User: The target is Lysine N-acyltransferase MbtK, from Bacillales, possibly one domain of it.
Target sequence: MITHMKQTSYKNELADGQSVEFRPFQRREDEERLFQWMHKEHVIPYWQLNLTREAFRSHIDKAVRDTHQQLWIGLVNGIPMSYWETYDVKDDVVGRHYKYQLDDQGVHLLFGPESFLGKGLAAPLVKEMLSLIYDHSKAVKIVAEPDIRNHKMIHVFQKCGFQPVKPINLPDKIGLLMVHYREKGGEMLER
Starting binder, a 64-residue minibinder: NLRDARAKLEKGKFDIEEVLPPETVRLFRKFLKEKGIDAKKLTPQEKFQYYLEWVEEYGAELDQ

Backbone model:
């Protein structure tokens, strides 16, 4: 279960020398930042959390208490720029749409600042998060279910080795169920 | 018309073009035309597979 990792910061270096860090979401430091990211035009269609402050606070209250997921902030060169959720498939609605194994994990993400869009960072960061999940869980599969209209994110997941499975009805969207499988030793990059 | 698209999905008749933004539909139709494919002759399932192919092949333009 990935939930045992929620207090650890994870750092690495991308191939181009940029630093990447994933750290637990910290409400005091990150709630206002995430609130503002949720109101950005590129985030709104897919997250729909452009709420009043009171409603957003209530959403965050629930999200931080949810023991079936972990919330992360991604940083590039020390700059907070992405928000991530890793979750246990067995306790999520997505688990109703395919035959999951008990340790399967799911992932959601958004990039906040527009200045980080279109820079080729999404696939490298997703690959780093996949490594984080696989290294700290028993997951043999990681799933994503981007909004089926979100072709940019679908492409990013395809580049990262996720395979499209099928459209699925989720409470707030039609998602494309996509699956990534744990690598078979040291040949992942050479497939 | 998300509600209608969700109902069609349950019936195996989901048409991706019914949920995409108009500009995205235009670009997708351009892709189909360039491949010599008549969109009117596609089943919903075939169209969805071409949508996935389009997203994979042209992602550099979409990822910008």
């Amino acid at each position: 279960m990935i939930t045992h990792m929620k207090q650890t910061s994870y750092k690495n270096e991308l191939a181009d020398g940029q630093s990447v860090e994933f750290r637990p979401f910290q409400r005091r430091e990150d709630e206002e930042r995430l609130f503002q990211w949720m109101h950005k035009e590129h985030v709104i269609p897919y997250w729909q959390l452009n709420l009043t402050r009171e409603a957003f606070r209530s959403h965050i209250d629930k999200a931080v208490r949810d023991t079936h997921q972990q919330l992360w902030i991604g940083l590039v060169n020390g700059i907070p720029m992405s928000y991530w959720e890793t979750y246990d498939v067995k306790d999520d609605v997505v688990g109703r749409h395919y035959k999951y194994q008990l340790d399967d994990q799911g992932v959601h993400l958004l990039f906040g600042p527009e200045s980080f869009l279109g820079k080729g960072l999404a696939a490298p960061l997703v690959k780093e998060m996949l490594s984080l999940i696989y290294d700290h869980s028993k997951a043999v599969k990681i799933v994503a279910e981007p909004d089926i209209r979100n072709h940019k994110m679908i492409h990013v997941f395809q580049k990262c080795g996720f395979q499209p499975v099928k459209p699925i009805n989720l409470p707030d969207k039609i998602g494309l169920l996509m699956v990534h499988y744990r690598e078979k030793g040291g040949e992942m990059l050479e497939r | 018309n998300l509600r209608d698209a969700r109902a069609k999905l349950e019936k195996g008749k989901f048409d991706i073009e019914e949920v995409l933004p108009p500009e995205t539909v235009r670009l997708f139709r351009k892709f189909l035309k360039e491949k010599g494919i008549d969109a009117k002759k596609l089943t919903p399932q075939e169209k969805f597979q071409y949508y996935l192919e389009w997203v994979e092949e042209y992602g550099a333009e979409l990822d910008q």
The structures and the changes in binding discussed here all come from a computational model judging predicted interfaces; nothing has been measured. Take E56H first, on the binder's third helix. Would it tighten or loosen the grip on the target?

Reply: Neither, by the prediction. E56 rests against the target's Q158, while H56 only grazes Q158 and H155. That one weakened contact seems to cost little, perhaps because it matters little to the interface as a whole. The working design keeps E56.

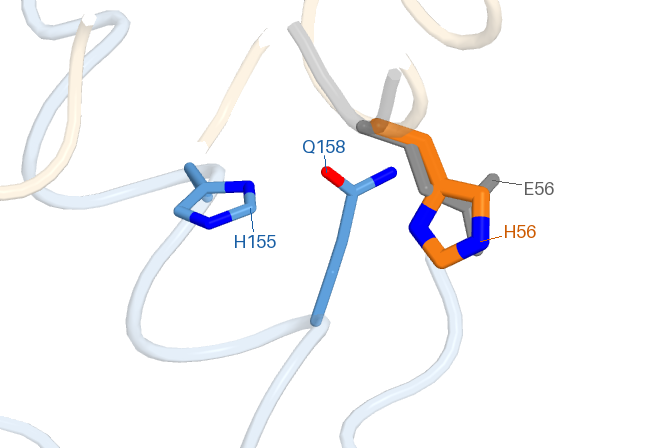
Close-up of E56H, with the old side chain in gray, the new one in orange and the target's H155 and Q158 in blue. Only one of the repeated predictions is pictured each time, with dashes for its possible hydrogen bonds; the text follows the consensus of the predictions, so the two can differ.

User: Next is F48L, also on helix 3. In what direction, if any, would it move binding to the target?

Reply: Upward, the model predicts. That may look odd, since F48 touches the target's I148, P167 and L176, and L48 keeps only P167. But its neighbor L52 gains a backbone hydrogen bond to the target's Q158 and a contact with L176. A plausible reading is that the smaller leucine lets the helix settle better. L48 joins the working design.

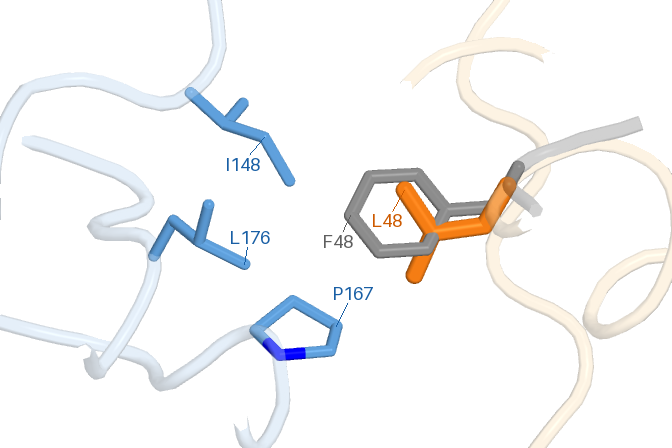
Close-up of F48L beside the target's I148, P167 and L176.

User: Now three mutations together: R6K and E10D on helix 1, and E61K on helix 3. Is this mutant a stronger binder than the working design, or a weaker one?

Reply: A stronger binder, as predicted. K6 does much of what R6 did: it lies along the target's N169 and I174, its backbone still bonds to N169, and its side chain hydrogen-bonds to the backbone of L170 and now P171, where R6 reached K173. D10 keeps E10's hydrogen bond to N169. Position 61 has no steady target contact before or after. Elsewhere L2 gains K173, and W54 and Y58 gain H151, while V55 and A60 lose backbone hydrogen bonds to H155 and E56 loses its firm contact with Q158. Both helix 1 swaps preserve charge, which probably helps the contacts survive, but the gain can't be assigned to any one mutation. All three carry forward.

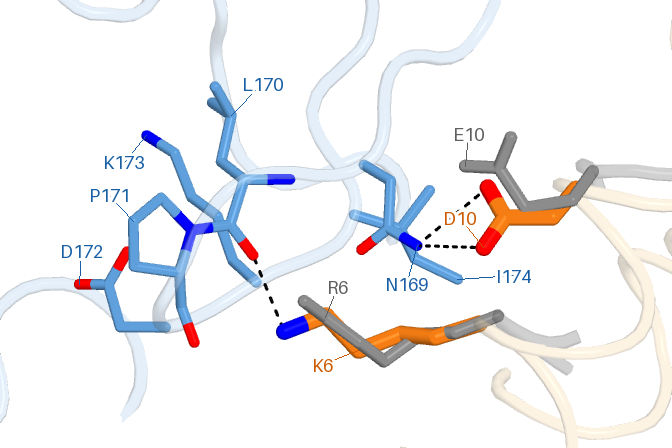
Close-up of R6K and E10D with the target's N169, L170, P171, D172, K173 and I174.

User: What about L2F and A5L on helix 1 with D63N near the end of helix 3? Is that expected to increase the affinity of the binder for the target?

Reply: No; a large decrease is expected. L2 sits on the target's K173 and I174, whereas F2 touches D172 and K173 and loses I174. Position 5 merely brushes I174 either way. D63 has a hydrogen bond to H155 and a salt bridge with K159; N63 has neither and leans on K152 instead. Asparagine has no charge to offer K159, a likely part of the loss, though the three mutations aren't separated. V55 and E56 gain backbone hydrogen bonds to H155 and Q158, which evidently don't make up for it. The working design stays as it was.

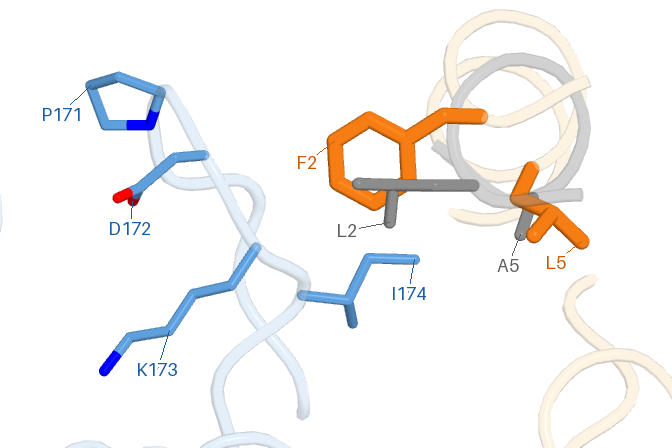
Close-up of L2F and A5L with the target's P171, D172, K173 and I174.

User: Then I16V in a loop, with P44G and L62Q on helix 3. Would this mutant tighten or loosen the grip?

Reply: Tighten it, according to the prediction. The contacts don't really say why. V16 stays against the target's I148 just as I16 did, and positions 44 and 62 have no steady target contact before or after. P21 gains a contact with R149, while K6 gives up its backbone hydrogen bond to N169. All three mutations enter the working design, with the credit shared among them.

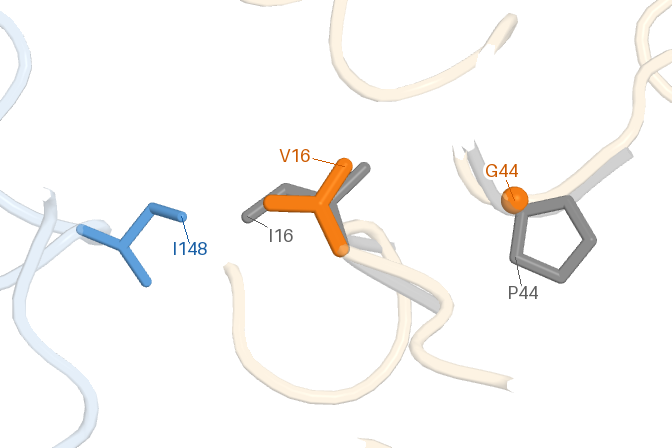
Close-up of I16V and P44G near the target's I148.

User: Back on helix 1, L9Y and D10G, combined with A60W on helix 3. In what direction, if any, would they move binding?

Reply: Downward, and by a lot, in the model's estimate. L9 nestles among the target's P167, I168, N169 and I174; Y9 holds only P167. G10 has no side chain to replace D10's hydrogen bond to N169, and K6 loses its contact with K173. W60 does gain H155 and K159, where A60 only skimmed H155. The likely lesson is that new bulk at one end doesn't repay contacts lost at the other. None of the three is kept.

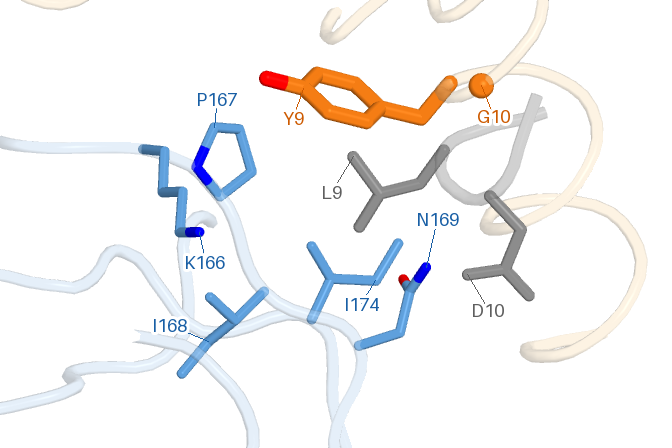
Close-up of L9Y and D10G with the target's K166, P167, I168, N169 and I174.

User: Consider K6F and L9F on helix 1 with V19L in a loop. Is this a stronger binder than the working design, or a weaker one?

Reply: A weaker one, by the prediction. K6 lies along the target's N169, K173 and I174 and hydrogen-bonds through its side chain to the backbone of L170 and P171; F6 makes no steady contact. F9, like Y9 before it, keeps only P167. L19 gains I148 and I174, but F14 loses I174 and P21 loses R149. Phenylalanine's side chain can't form lysine's hydrogen bonds, which may be part of the trouble. K6, L9 and V19 remain.

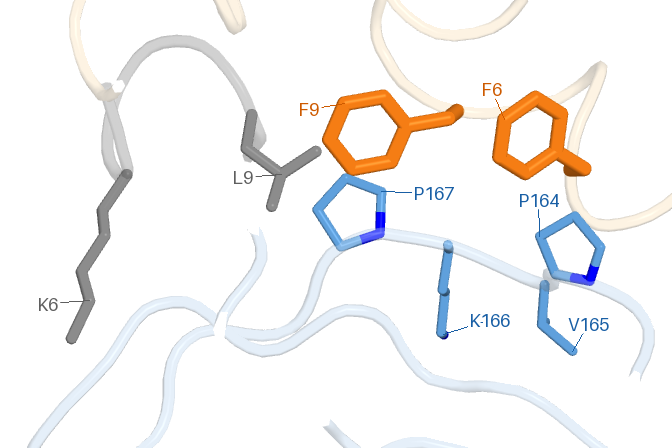
Close-up of K6F and L9F, with the old binder laid onto the new pose and the target's P164, V165, K166 and P167 shown.

User: Try a gentler change at 9, L9I, together with E56K and D63R on helix 3. Is an increase in affinity expected?

Reply: No; a decrease is expected. I9 holds on to the target's N169 and I174 but loses P167 and I168. K56 sits more firmly on Q158 than E56 did. R63 loses both the hydrogen bond to H155 and the salt bridge with K159, and only grazes G118. Putting a positive charge where D63 faced a lysine is a probable handicap. K6 regains its backbone hydrogen bond to N169, yet L2 loses K173 and D10 loses N169. The working design is unchanged.

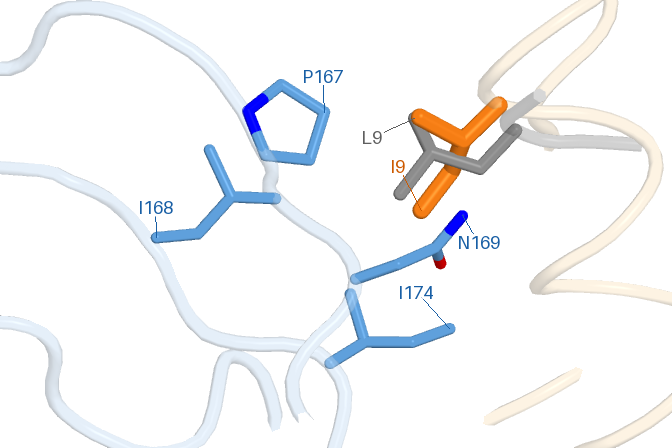
Close-up of L9I with the target's P167, I168, N169 and I174.

User: Now a single mutation, V55A, on helix 3. Would it tighten or loosen the grip on the target?

Reply: Neither, likely. V55 fits against the target's H151, I154 and H155; A55 touches these and Q158 only lightly, and V16 loses I148. Since the prediction hardly moves, this side chain's own contacts are probably worth little. V55 stays in place.

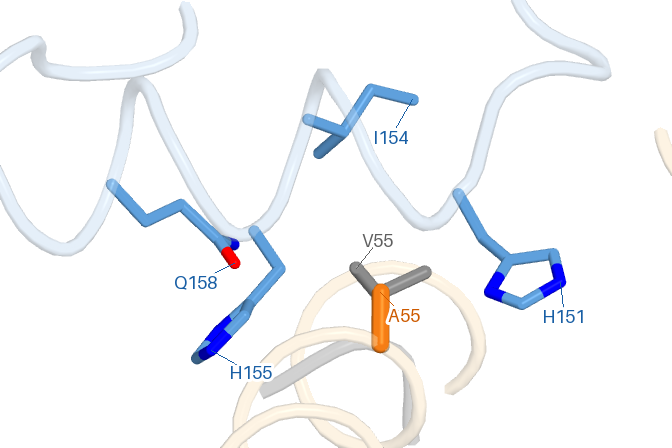
Close-up of V55A with the target's H151, I154, H155 and Q158.

User: How about L2F again, with L48K and D63N? In what direction, if any, does binding go?

Reply: Sharply downward, the model predicts. It can't place this mutant on the target with confidence, so there are no new contacts to trust. What is at stake is clear enough: L2 on K173 and I174, L48 on P167, and D63 bound to H155 and K159. A charged lysine is a likely misfit where L48 meets a proline, but the mutations aren't separated. None is adopted.

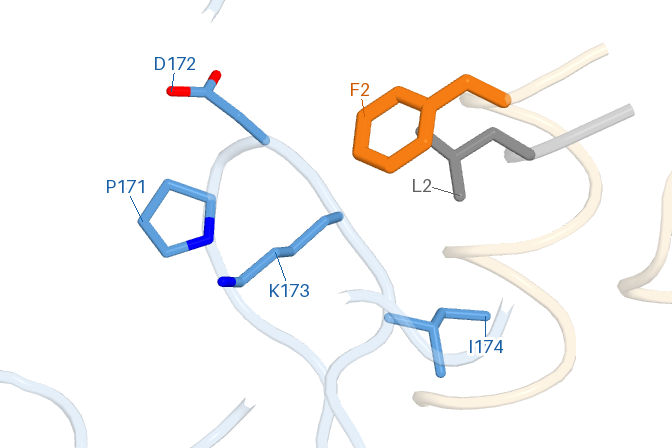
Close-up of L2F, with the variant laid onto the earlier design's pose and the target's P171, D172, K173 and I174 shown.

User: And Y51K, L52E and E56K, all on helix 3: a stronger binder than the working design, or a weaker one?

Reply: A much weaker one, as predicted, and again without a reliable docked position. In the working design, Y51's side chain hydrogen-bonds to the backbone of the target's I148, and L52 lies against P164 and L176. E56 only skims H155 and Q158. Glutamate's charge is probably unwelcome where L52 meets those nonpolar residues. The working design carries on without these mutations.

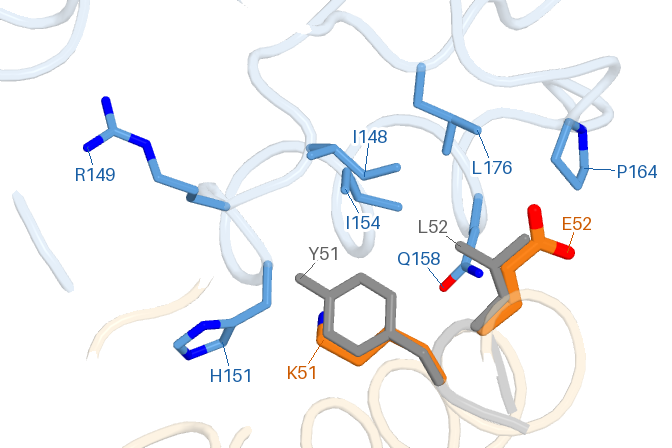
Close-up of L52E and Y51K, with the variant laid onto the earlier design's pose and the target's I148, R149, H151, I154, Q158, P164 and L176 shown.

User: Next, K6Y on helix 1, F14M in a loop and D63Q on helix 3. Is this expected to increase the affinity?

Reply: No; a large decrease is expected. Y6 copes well on paper: it still touches the target's N169, K173 and I174, and its side chain hydrogen-bonds to the backbone of L170 and K173. M14 keeps P167 and I174 but loses I148, and L2 loses K173. Q63 has no steady contact, so the links to H155 and K159 are gone. Glutamine is neutral and can't replace the salt bridge, a probable contributor here. K6, F14 and D63 stay.

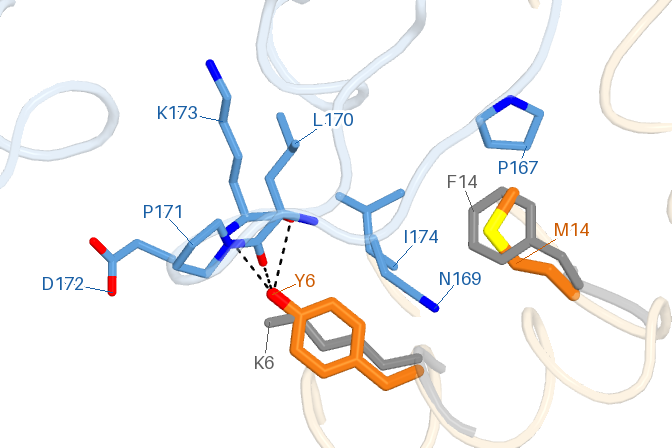
Close-up of K6Y and F14M with the target's P167, N169, L170, P171, D172, K173 and I174.

User: Helix 1 once more, with K6E, L9I and D10Q. Would that tighten or loosen the grip?

Reply: Loosen it, by the prediction. E6 keeps N169 but loses K173, I174 and the side-chain hydrogen bonds to the backbone of L170 and P171. I9 is left with I174 alone, and Q10 makes no steady contact where D10 bonded to N169. Glutamate is shorter than lysine, which may explain some of the lost reach. The working design keeps all three original residues.

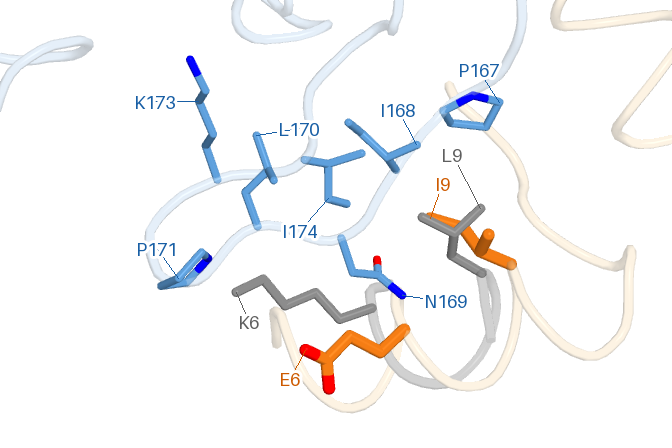
Close-up of K6E and L9I with the target's P167, I168, N169, L170, P171, K173 and I174.

User: What of Y51H, L52E and Y58E on helix 3? Which way would binding move, if at all?

Reply: Far downward, in the model's estimate, and the binder shifts on the target. H51 now hydrogen-bonds through its side chain to the backbone of V165, and E52 forms a salt bridge with K166. E58 only grazes Q163, where Y58 had rested against H151. K6, V19 and L20 pick up contacts with N169, I148 and P164, while F14, V16 and P21 lose I174, I148 and R149. One new salt bridge apparently doesn't offset the loss of the original arrangement. Nothing is carried forward.

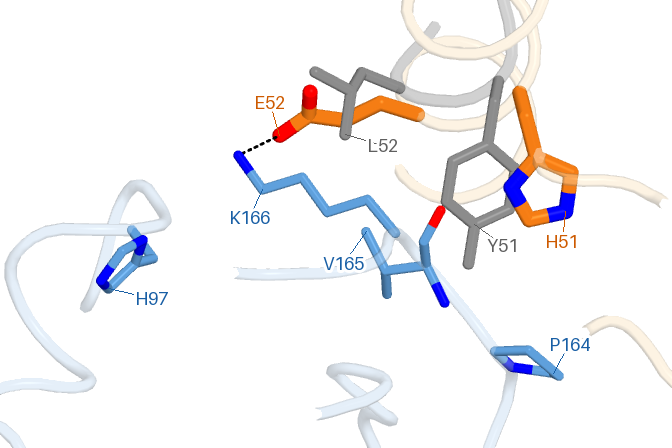
Close-up of L52E and Y51H, with the old binder laid onto the new pose and the target's H97, P164, V165 and K166 shown.

User: Return to position 55 with V55L alone. Is it a stronger binder than the working design, or a weaker one?

Reply: A far weaker one, as predicted. L55 keeps the target's H151 and I154 but loses H155; W54 also loses H151, and P21 loses R149. As alanine is tolerated here, the problem is more likely leucine's extra bulk than any need for valine itself. V55 stays.

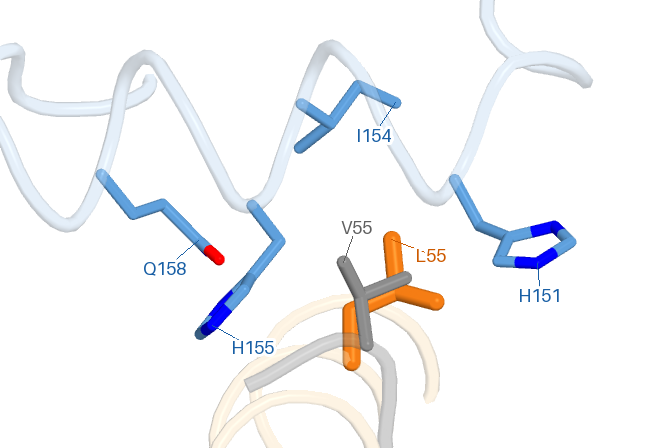
Close-up of V55L with the target's H151, I154, H155 and Q158.

User: Finally, Y51M, L52Q and V55R on helix 3. Is an increase in affinity expected?

Reply: No; a large decrease is expected, and the model finds no dependable placement for the mutant. Methionine can't reproduce the hydrogen bond from Y51's side chain to I148's backbone, glutamine puts a polar group where L52 meets P164 and L176, and arginine is much larger than V55. Any of these could contribute; the prediction doesn't separate them. The working design stands.

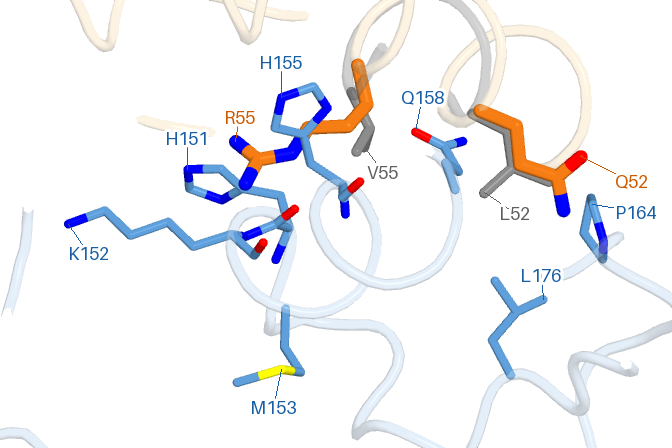
Close-up of V55R and L52Q, with the variant laid onto the earlier design's pose and the target's H151, K152, M153, H155, Q158, P164 and L176 shown.

User: So which design is best overall, and what does this target want from a binder?

Reply: The best is the starting binder with R6K, E10D, I16V, P44G, F48L, E61K and L62Q, predicted to bind far better than the start.
Final sequence: NLRDAKAKLDKGKFDVEEVLPPETVRLFRKFLKEKGIDAKKLTGQEKLQYYLEWVEEYGAKQDQ

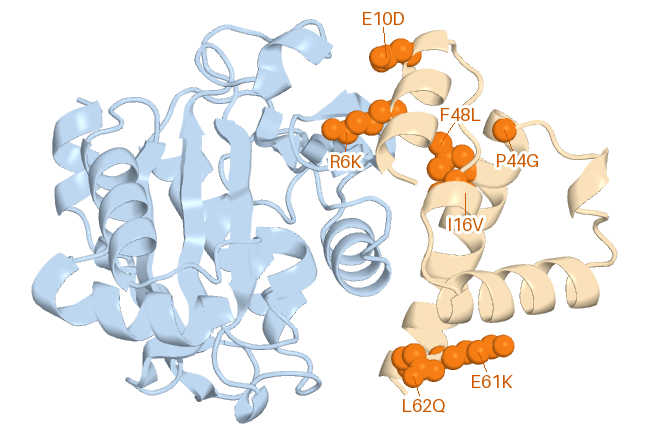
The whole final complex, with the target in pale blue, the binder in pale orange and the side chains that differ from the start as orange spheres.

On helix 1, the predictions favor a leucine at 2 and 9, a lysine at 6 and an aspartate at 10, all gathered around the target's strand residues from P167 to I174. Every replacement tried at these four sites after they took this form came in a losing combination, so each one's share is uncertain. In the loops, F14 and V16 meet I148.

On helix 3, L48 is the clearest gain, since F48L was tested alone. Y51 and L52 look best left as they are: every set that altered them fell far, though always with both changed at once. Position 55 should stay small, as alanine is neutral and leucine alone is costly. D63 pairs with H155 and K159, and every mutant lacking it is predicted weaker, always alongside other mutations. E56 tolerates histidine.

What to avoid, then, is added bulk at 55 and, less certainly, aromatic residues at 2 or 9, charge at 48 or 52, and loss of the negative charge at 63.